# Designing a minibinder for a Bacteriovorax protein

The target is a polymerase nucleotidyl transferase domain-containing protein from unclassified Bacteriovorax.

Target sequence: MLNFDNLTKDLVAKHNPKIILLYGSLSRGDYTPKSDIDVVCYTNVEGVSPDTREFEGRYLDAWLRPISDLNDIENLIYLKDAKVLFDRDGDAQDLLEKINDHFEQGPIELSESERLHWQSWTMKMLDRTYRGDIEANYRRTWLIYELLTIYFKFNQMWFEGSKLAFATLKEKDPKMFKQFEKVLKNPTDSILLKQLVYKVLKI

Starting binder: MEEILARFPNPRARRGMLNAMRSPRYQRLSPEDQEKIVRFGLNYVRYDVPGEGVERLKFLLDDLSDDDLADFFN

Co-folded model of the target and the binder:
């Protein structure tokens, strides 16, 4: 088990924070010996600045942020799995609860103009994949990646990275998972790609 | 540069935006088009928990043709 007591003492002495949160692989438990220490310190500063350095054999990626940033829960979603290293005023648990409530509600629904933007862009990119040359094939890989994120956007689902996205698809929408799988296994099949595009866009 | 990066609280997204801003193609864009890139990065943050989408922004800038890039933002 990793111990953060020395790091916490160092950051408290140096920055006098209200809250220190640990996030990233060290908070999730999927770290390696080379993993960074990802930390955010909320303190009496007006701007954002780093405190990055070696700490006990790891790269410390610490960032100082204004306490007022804690009011904007939408920008804190990346901290949903954070662990509290320090909590001066006892506010950290309520903060994490608000972040998790936002996560459970899902991302804000796309506006109509945002949907039309993604639809227009996706159709233009699809048109440009039909040549079958190396450039078109490269553009196809771009389109497939964006289709994955667009699927999550159009369904008000958080995109938690491409690895977790496919696991989520397999569990929650196995037909869509199969369509992505077919396209990935058959990279030159324009019919499969078009079918996937129409399904993701719901057209 | 630091003012733009401060708008990206997620460190992975912030690094992605920094890498995009260091791209020669970004540096050749007008200030108006640079702001479109920044706003596109911010839109990813609204939906992308780990910041993976913003990390890809440099590749979008480097890998797409001028016409493809113009279509992407218009």
């Amino acid at each position: 088990m990793l111990n953060f007591d020395n790091l916490t003492k160092d950051l408290v002495a140096k920055h006098n924070p209200k809250i220190i949160l640990l996030y990233g692989s060290l908070s999730r438990g999927d770290y390696t010996p080379k993993s960074d220490i990802d930390v955010v310190c909320y303190t009496n500063v007006e701007g954002v600045s780093p405190d990055t350095r070696e700490f006990e054999g790891r790269y410390l990626d610490a960032w100082l942020r204004p306490i007022s940033d804690l009011n904007d829960i939408e920008n804190l979603i990346y901290l949903k799995d954070a662990k509290v290293l320090f909590d001066r005023d006892g506010d950290a648990q309520d903060l994490l609860e608000k972040i998790n409530d936002h996560f459970e509600q899902g991302p804000i629904e796309l506006s109509e103009s945002e949907r039309l933007h993604w639809q227009s862009w996706t159709m233009k990119m699809l048109d440009r994949t039909y040549r079958g040359d190396i450039e078109a094939n490269y553009r196809r890989t771009w389109l497939i990646y964006e289709l994955l994120t667009i699927y999550f956007k159009f369904n008000q689902m958080w995109f938690e990275g491409s690895k977790l996205a496919f696991a989520t698809l397999k569990e929650k929408d196995p037909k869509m998972f199969k369509q992505f799988e077919k396209v990935l296994k058959n990279p030159t099949d324009s019919i499969l790609l078009k079918q996937l595009v129409y399904k993701v866009l719901k057209i | 540069m630091e003012e733009i990066l401060a708008r990206f609280p997620n460190p992975r997204a912030r690094r992605g935006m920094l890498n995009a801003m260091r791209s020669p193609r970004y540096q050749r864009l007008s200030p108006e088009d640079q702001e479109k890139i920044v706003r596109f990065g911010l839109n990813y943050v609204r939906y992308d928990v780990p910041g993976e989408g913003v990390e890809r922004l440099k590749f979008l800038l480097d890998d797409l043709s001028d016409d493809d890039l113009a279509d992407f933002f218009n």

All structures and outcomes here are computed predictions, not measurements.

## Step 1: R46I

Problem: In the starting design, our first running best, binder R46 forms a salt bridge with target E114. How does R46I compare?

Solution: It is predicted to bind worse and is discarded. No reliable pose emerges, so loss of the charge pairing is only a possible cause.

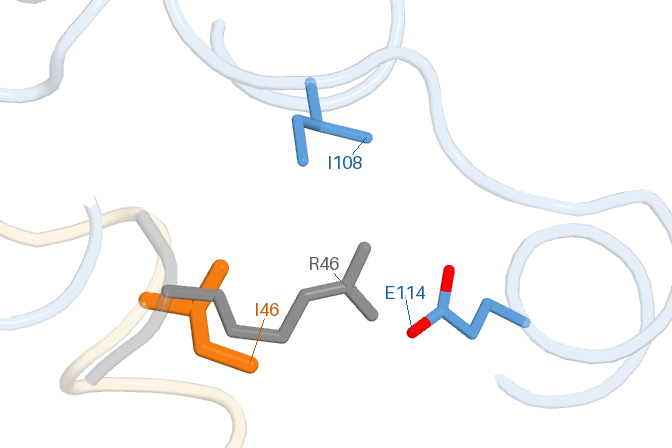
R46I near target I108 and E114, with the old side chain gray, the new one orange and target residues blue. Throughout, dashed lines are the polar contacts of just the one model drawn; the text counts only contacts that most of the models share.

## Step 2: P50I

Problem: Binder loop residue P50 rests against target E160. What does P50I do?

Solution: The design is predicted to bind far better and becomes the running best. Isoleucine keeps that contact, while farther away binder R15 gains a salt bridge with target D36. Releasing proline's backbone constraint may let the binder settle better, though the local contacts hardly explain so large a gain.

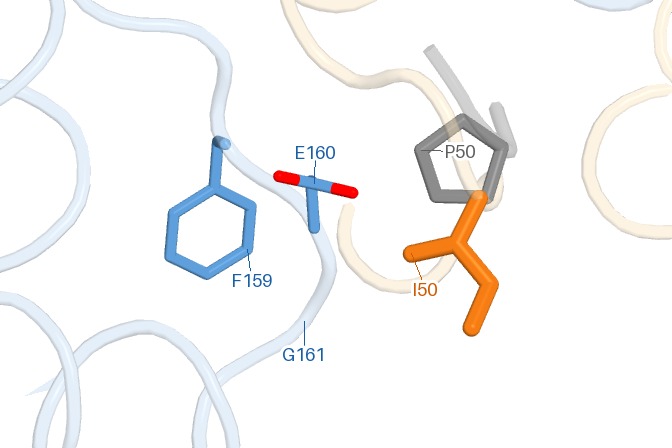
P50I beside target F159, E160 and G161.

## Step 3: D68E

Problem: Binder D68, in helix 6, forms salt bridges with target R128 and R139, close to the like-charged E135. What follows from D68E?

Solution: The replacement is predicted to be strongly deleterious and is dropped. Both bridges survive, but binder F72 loses contact with target E146. Charge alone seems insufficient: the longer side chain may shift the helix.

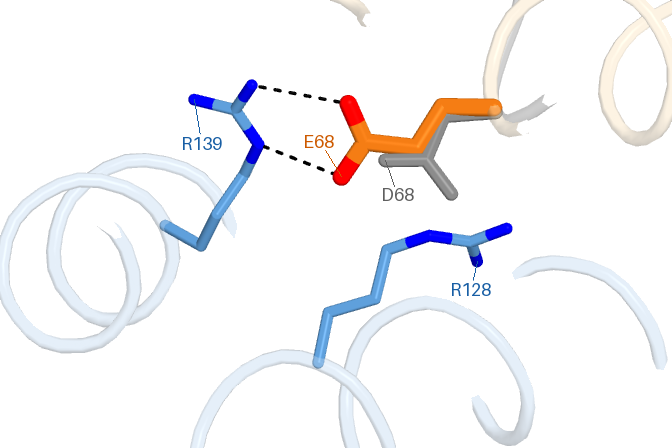
D68E with target R128 and R139, the old binder overlaid on the new pose.

## Step 4: F72K

Problem: Binder F72 lies against target W121, M125 and E146, and its backbone hydrogen-bonds to W121. How does F72K fare?

Solution: It is predicted to bind much worse and is rejected. Lysine touches W121 and pairs with E146, but loses M125 and the backbone bond. A salt bridge apparently cannot replace a ring on this largely hydrophobic patch.

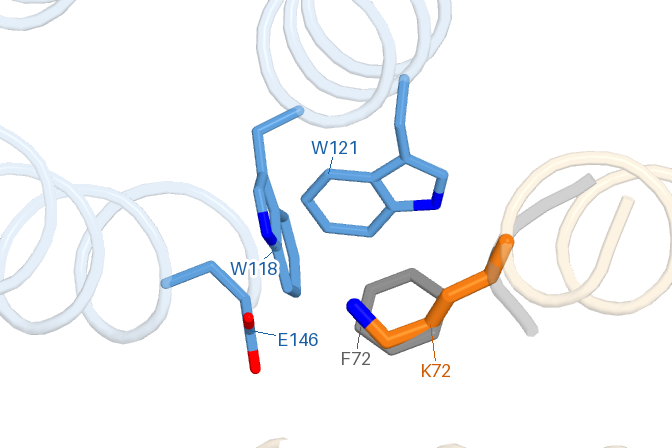
F72K with target W118, W121 and E146, the old binder overlaid on the new pose.

## Step 5: R56Y

Problem: In helix 5, binder R56 leans on target Y145. What is the effect of R56Y?

Solution: This design is predicted to bind far worse, so arginine stays. Tyrosine contacts target W142 instead, and binder F40 and N43 lose contacts with target tryptophans. The rigid ring may fit less well than arginine's flexible chain.

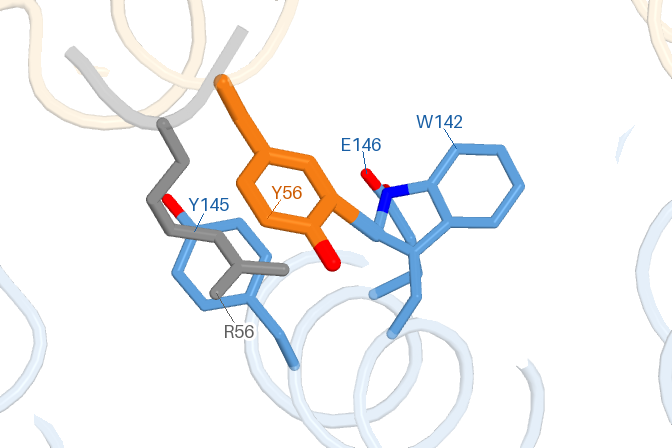
R56Y among target W142, Y145 and E146.

## Step 6: Y44E

Problem: Binder Y44, in helix 4, hydrogen-bonds to target E146. What happens with Y44E?

Solution: The replacement is predicted to be beneficial and joins P50I in the running best. Glutamate forms a salt bridge with target K153, while binder R46 and Y47 gain contact with target I108. The new charge pair probably helps seat this end of the helix.

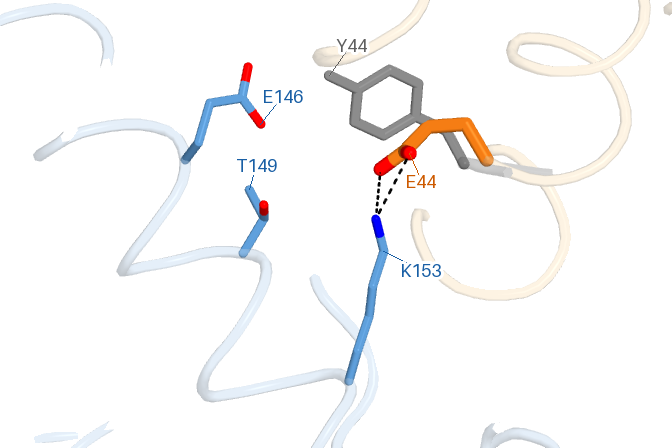
Y44E near target E146, T149 and K153.

## Step 7: N10D

Problem: Binder loop residue N10 sits against target Y78. Does N10D change the prediction?

Solution: Yes, it is predicted to bind far worse and is discarded. Aspartate still touches Y78, while distant binder E52 loses a hydrogen bond to target S162. An unpaired charge beside the ring may be costly, but the contacts leave the size of the loss unexplained.

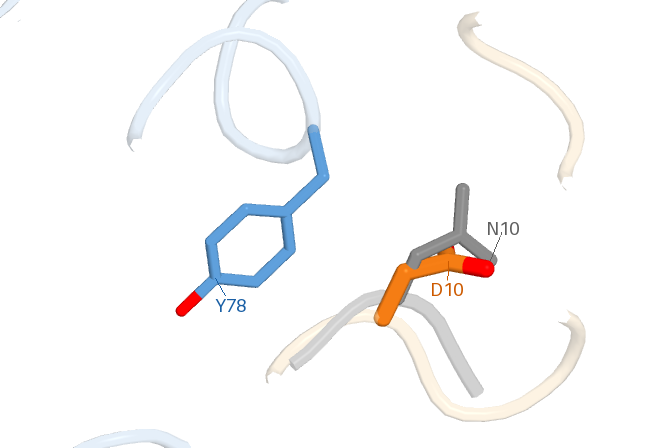
N10D beside target Y78.

## Step 8: D48Y

Problem: Loop residue D48 of the binder touches target F159. How does D48Y compare?

Solution: It is predicted to be deleterious and is not kept. Tyrosine retains F159, but binder V49 loses its backbone hydrogen bond to that residue, and binder I50 leaves target E160 and G161. The bulky ring seems to displace the loop.

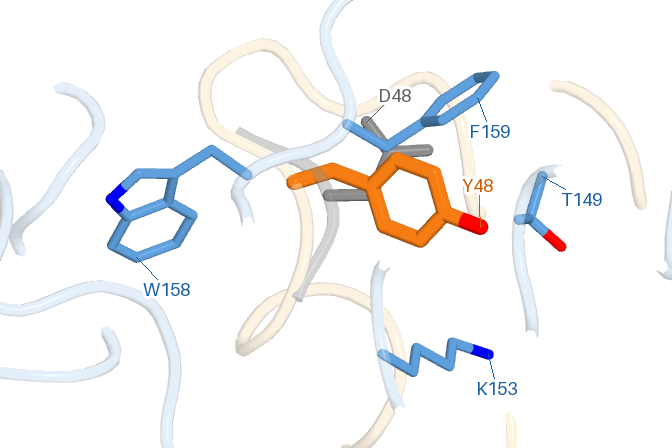
D48Y near target T149, K153, W158 and F159.

## Step 9: F40N

Problem: Binder F40, in helix 4, lies against target W118. What does F40N do?

Solution: The change is predicted to be neutral, leaving the running best as it is. Asparagine makes no lasting contact with the target, which suggests that this aromatic pairing contributes little.

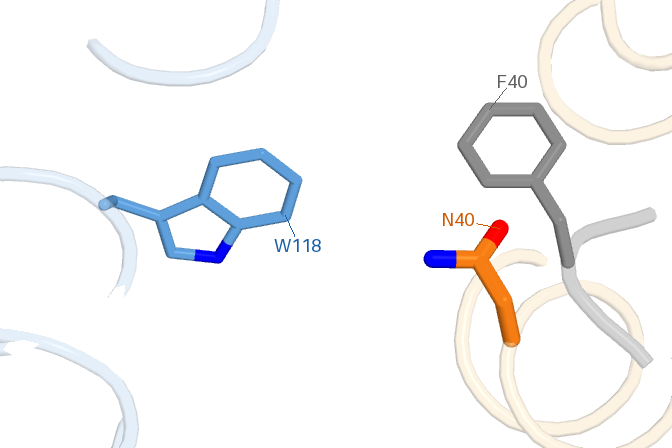
F40N beside target W118.

## Step 10: R14Y

Problem: In helix 2, binder R14 pairs with target D61 and rests on W63. What follows from R14Y?

Solution: The design is predicted to bind about as well and is not adopted. Tyrosine gives up the salt bridge but keeps W63. Either the bridge matters little, or new contacts from binder F8, P9 and P11 compensate.

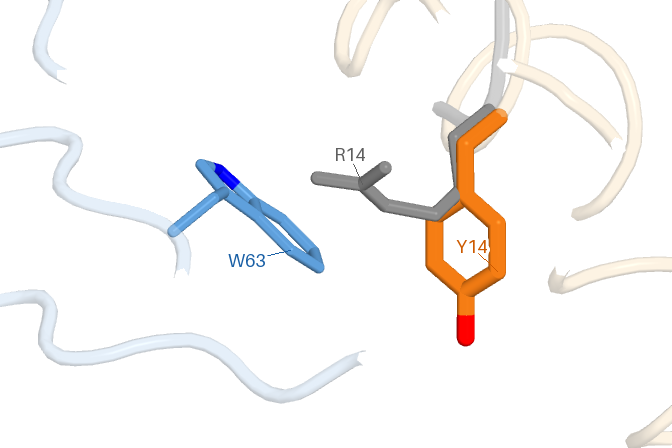
R14Y with target W63, the old binder overlaid on the new pose.

## Step 11: F59Y

Problem: Binder F59, in helix 5, only grazes target Y138. How does F59Y fare?

Solution: It is predicted to be neutral, so phenylalanine stays. Tyrosine reaches target W142 with no other contact changes, suggesting that extra packing here adds little.

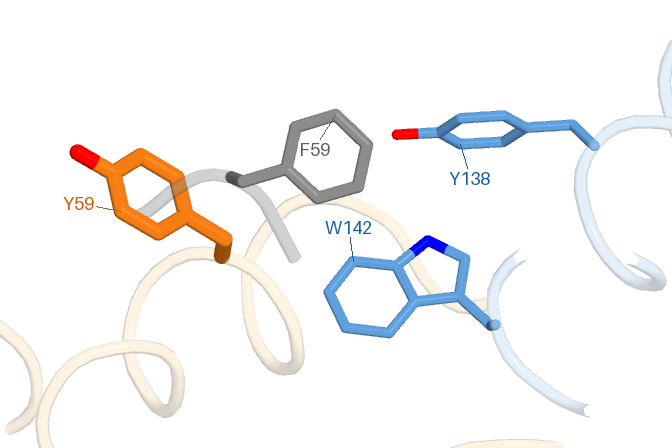
F59Y near target Y138 and W142.

## Step 12: R56P

Problem: Binder R56 still rests on target Y145. What is the effect of R56P?

Solution: The variant is predicted to bind worse and is dropped. Proline keeps Y145, but binder L64, D68 and F72 lose contact with target W142, M125 and E146, respectively. Proline may distort helix 5; like tyrosine, it lacks arginine's flexibility and charge.

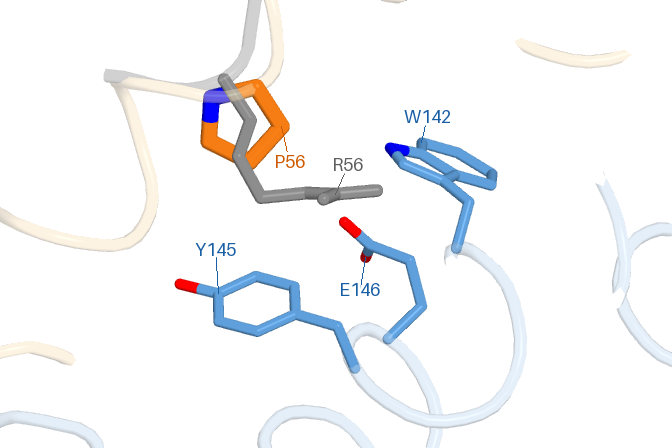
R56P with target W142, Y145 and E146, the old binder overlaid on the new pose.

## Step 13: D68R

Problem: Binder D68 now touches target M125 and W142 while pairing with R128 and R139. What happens with D68R?

Solution: This replacement is predicted to be strongly deleterious and is rejected. Arginine sits against both target arginines, probably turning attraction into repulsion. Together with D68E, this suggests that the site needs a side chain both short and acidic.

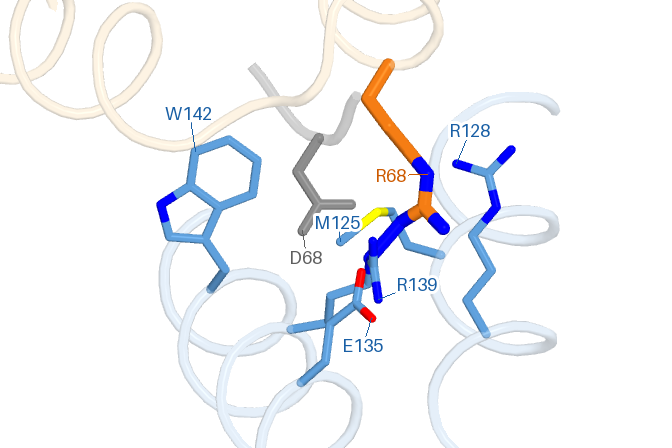
D68R among target M125, R128, E135, R139 and W142.

## Step 14: V49Q

Problem: Binder loop residue V49 nestles against target K80, W158 and E160, with a backbone hydrogen bond to F159. How does V49Q compare?

Solution: It is predicted to bind worse, and valine stays. Glutamine keeps K80 and the F159 bond, but trades W158 and E160 for target F103 and I77, hydrogen-bonding to the latter's backbone. A compact nonpolar group probably suits this hydrophobic spot better.

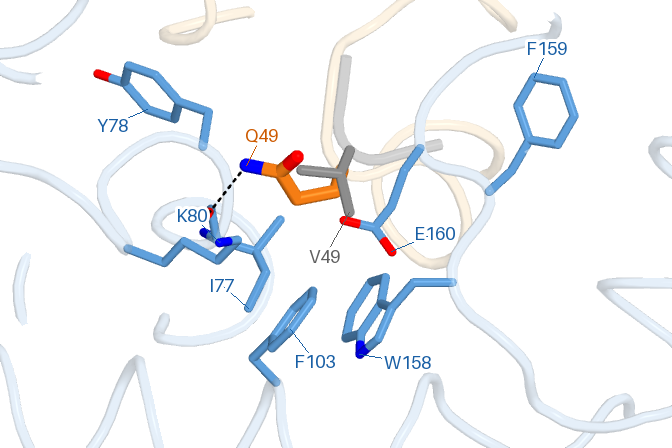
V49Q among target I77, Y78, K80, F103, W158, F159 and E160.

## Step 15: P9A

Problem: Binder loop residue P9 touches target Y78, and its backbone hydrogen-bonds to Y23. What does P9A do?

Solution: The replacement is predicted to be neutral and is not carried forward. Alanine still touches Y78, and the backbone bond moves to that residue. A small side chain appears sufficient.

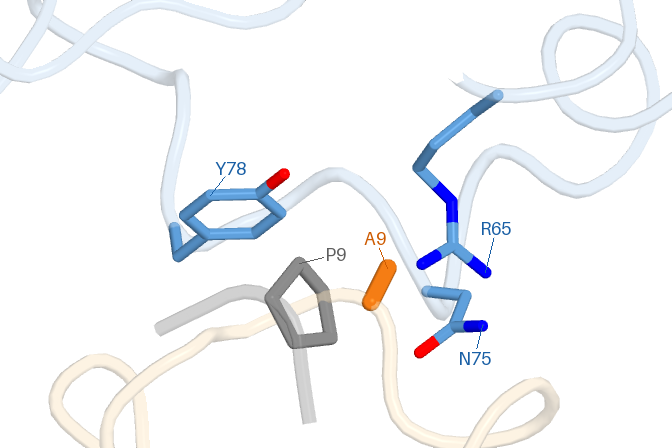
P9A near target R65, N75 and Y78.

## Step 16: F59I

Problem: Binder F59 makes only glancing contact with target Y138. Does F59I change the prediction?

Solution: It is predicted to bind about the same, so the running best stands. Isoleucine contacts target W142, as tyrosine did. The position appears tolerant, with no need for a ring.

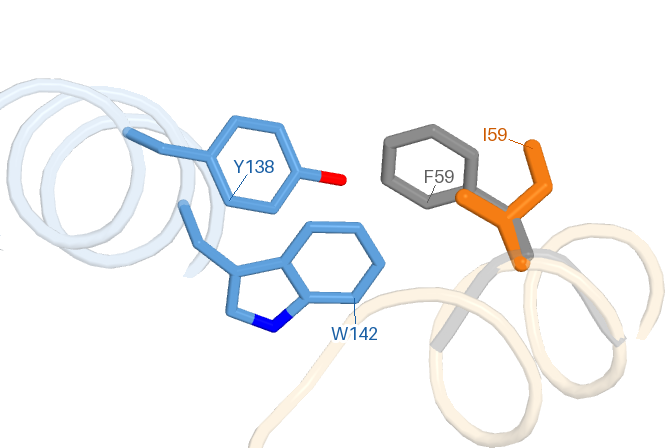
F59I with target Y138 and W142, the old binder overlaid on the new pose.

## Step 17: P9I

Problem: Binder P9 rests on target Y78 with a backbone hydrogen bond to Y23. What follows from P9I?

Solution: The change is predicted to be deleterious and is discarded. Isoleucine touches target R65, N75 and Y78, but the backbone bond disappears and binder A6 leaves target V48. Since alanine is tolerated, branched bulk is the likely problem.

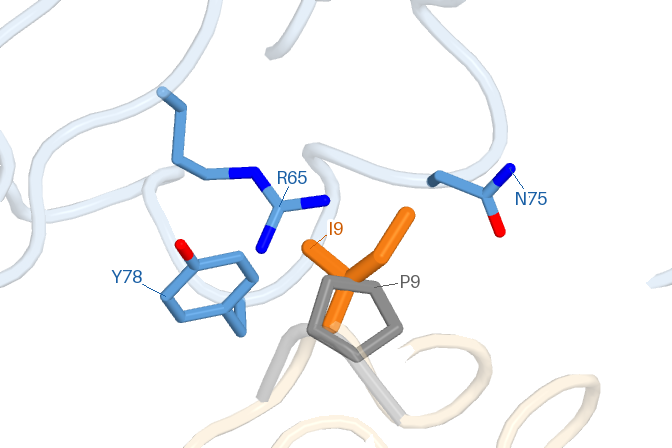
P9I with target R65, N75 and Y78, the old binder overlaid on the new pose.

## Step 18: P11H

Problem: Binder P11, in helix 2, lies against target Y23 and D38. How does P11H fare?

Solution: It is predicted to be neutral and is not kept. Histidine hydrogen-bonds to D38, forms a backbone bond to Y23 and also touches target D36, Y59 and D61. The cost of shedding water from these polar groups may offset the added contacts.

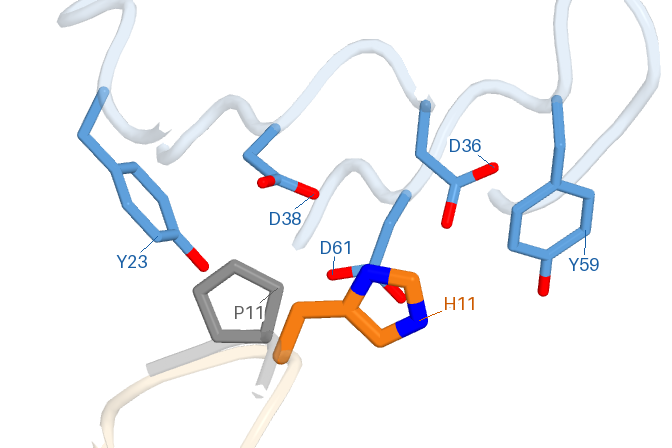
P11H among target Y23, D36, D38, Y59 and D61.

## The resulting design

The overall best carries Y44E + P50I and is predicted to bind far better than the start, with a confidently modelled interface.

Final binder: MEEILARFPNPRARRGMLNAMRSPRYQRLSPEDQEKIVRFGLNEVRYDVIGEGVERLKFLLDDLSDDDLADFFN

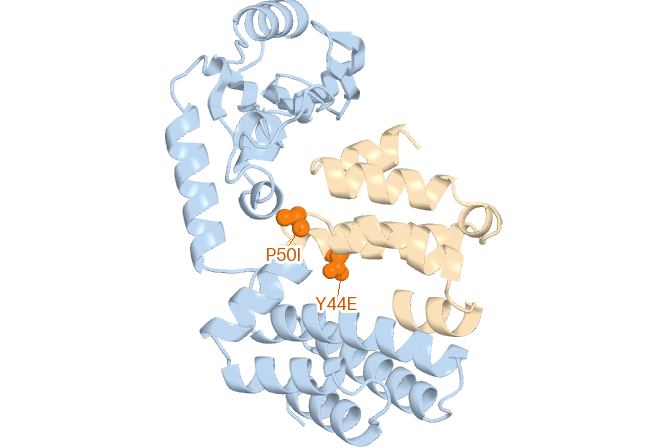
The final complex, with the target pale blue, the binder pale orange and the changed side chains as orange spheres.

## What this target wants

The predictions favor a binder loop held against target W158 to G161, with aspartate rather than tyrosine at 48, compact nonpolar valine at 49 and isoleucine rather than proline at 50. Just before the loop, they favor glutamate at 44 facing target K153, and arginine at 46, which pairs with target E74 in the final model.

Elsewhere on the binder, they favor a short acid at 68 against target R128 and R139, phenylalanine at 72 among the target's tryptophans, and flexible arginine at 56 against target Y145. Near target Y78, binder position 9 does best small and position 10 as uncharged asparagine.

Binder positions 11, 14, 40 and 59 tolerate the replacements tried, without predicted gain. The predictions argue against lengthening the acid or reversing the charge at 68, lysine at 72, tyrosine or proline at 56, aspartate at 10, and extra bulk at 9, 48 or 49, even when it brings new contacts.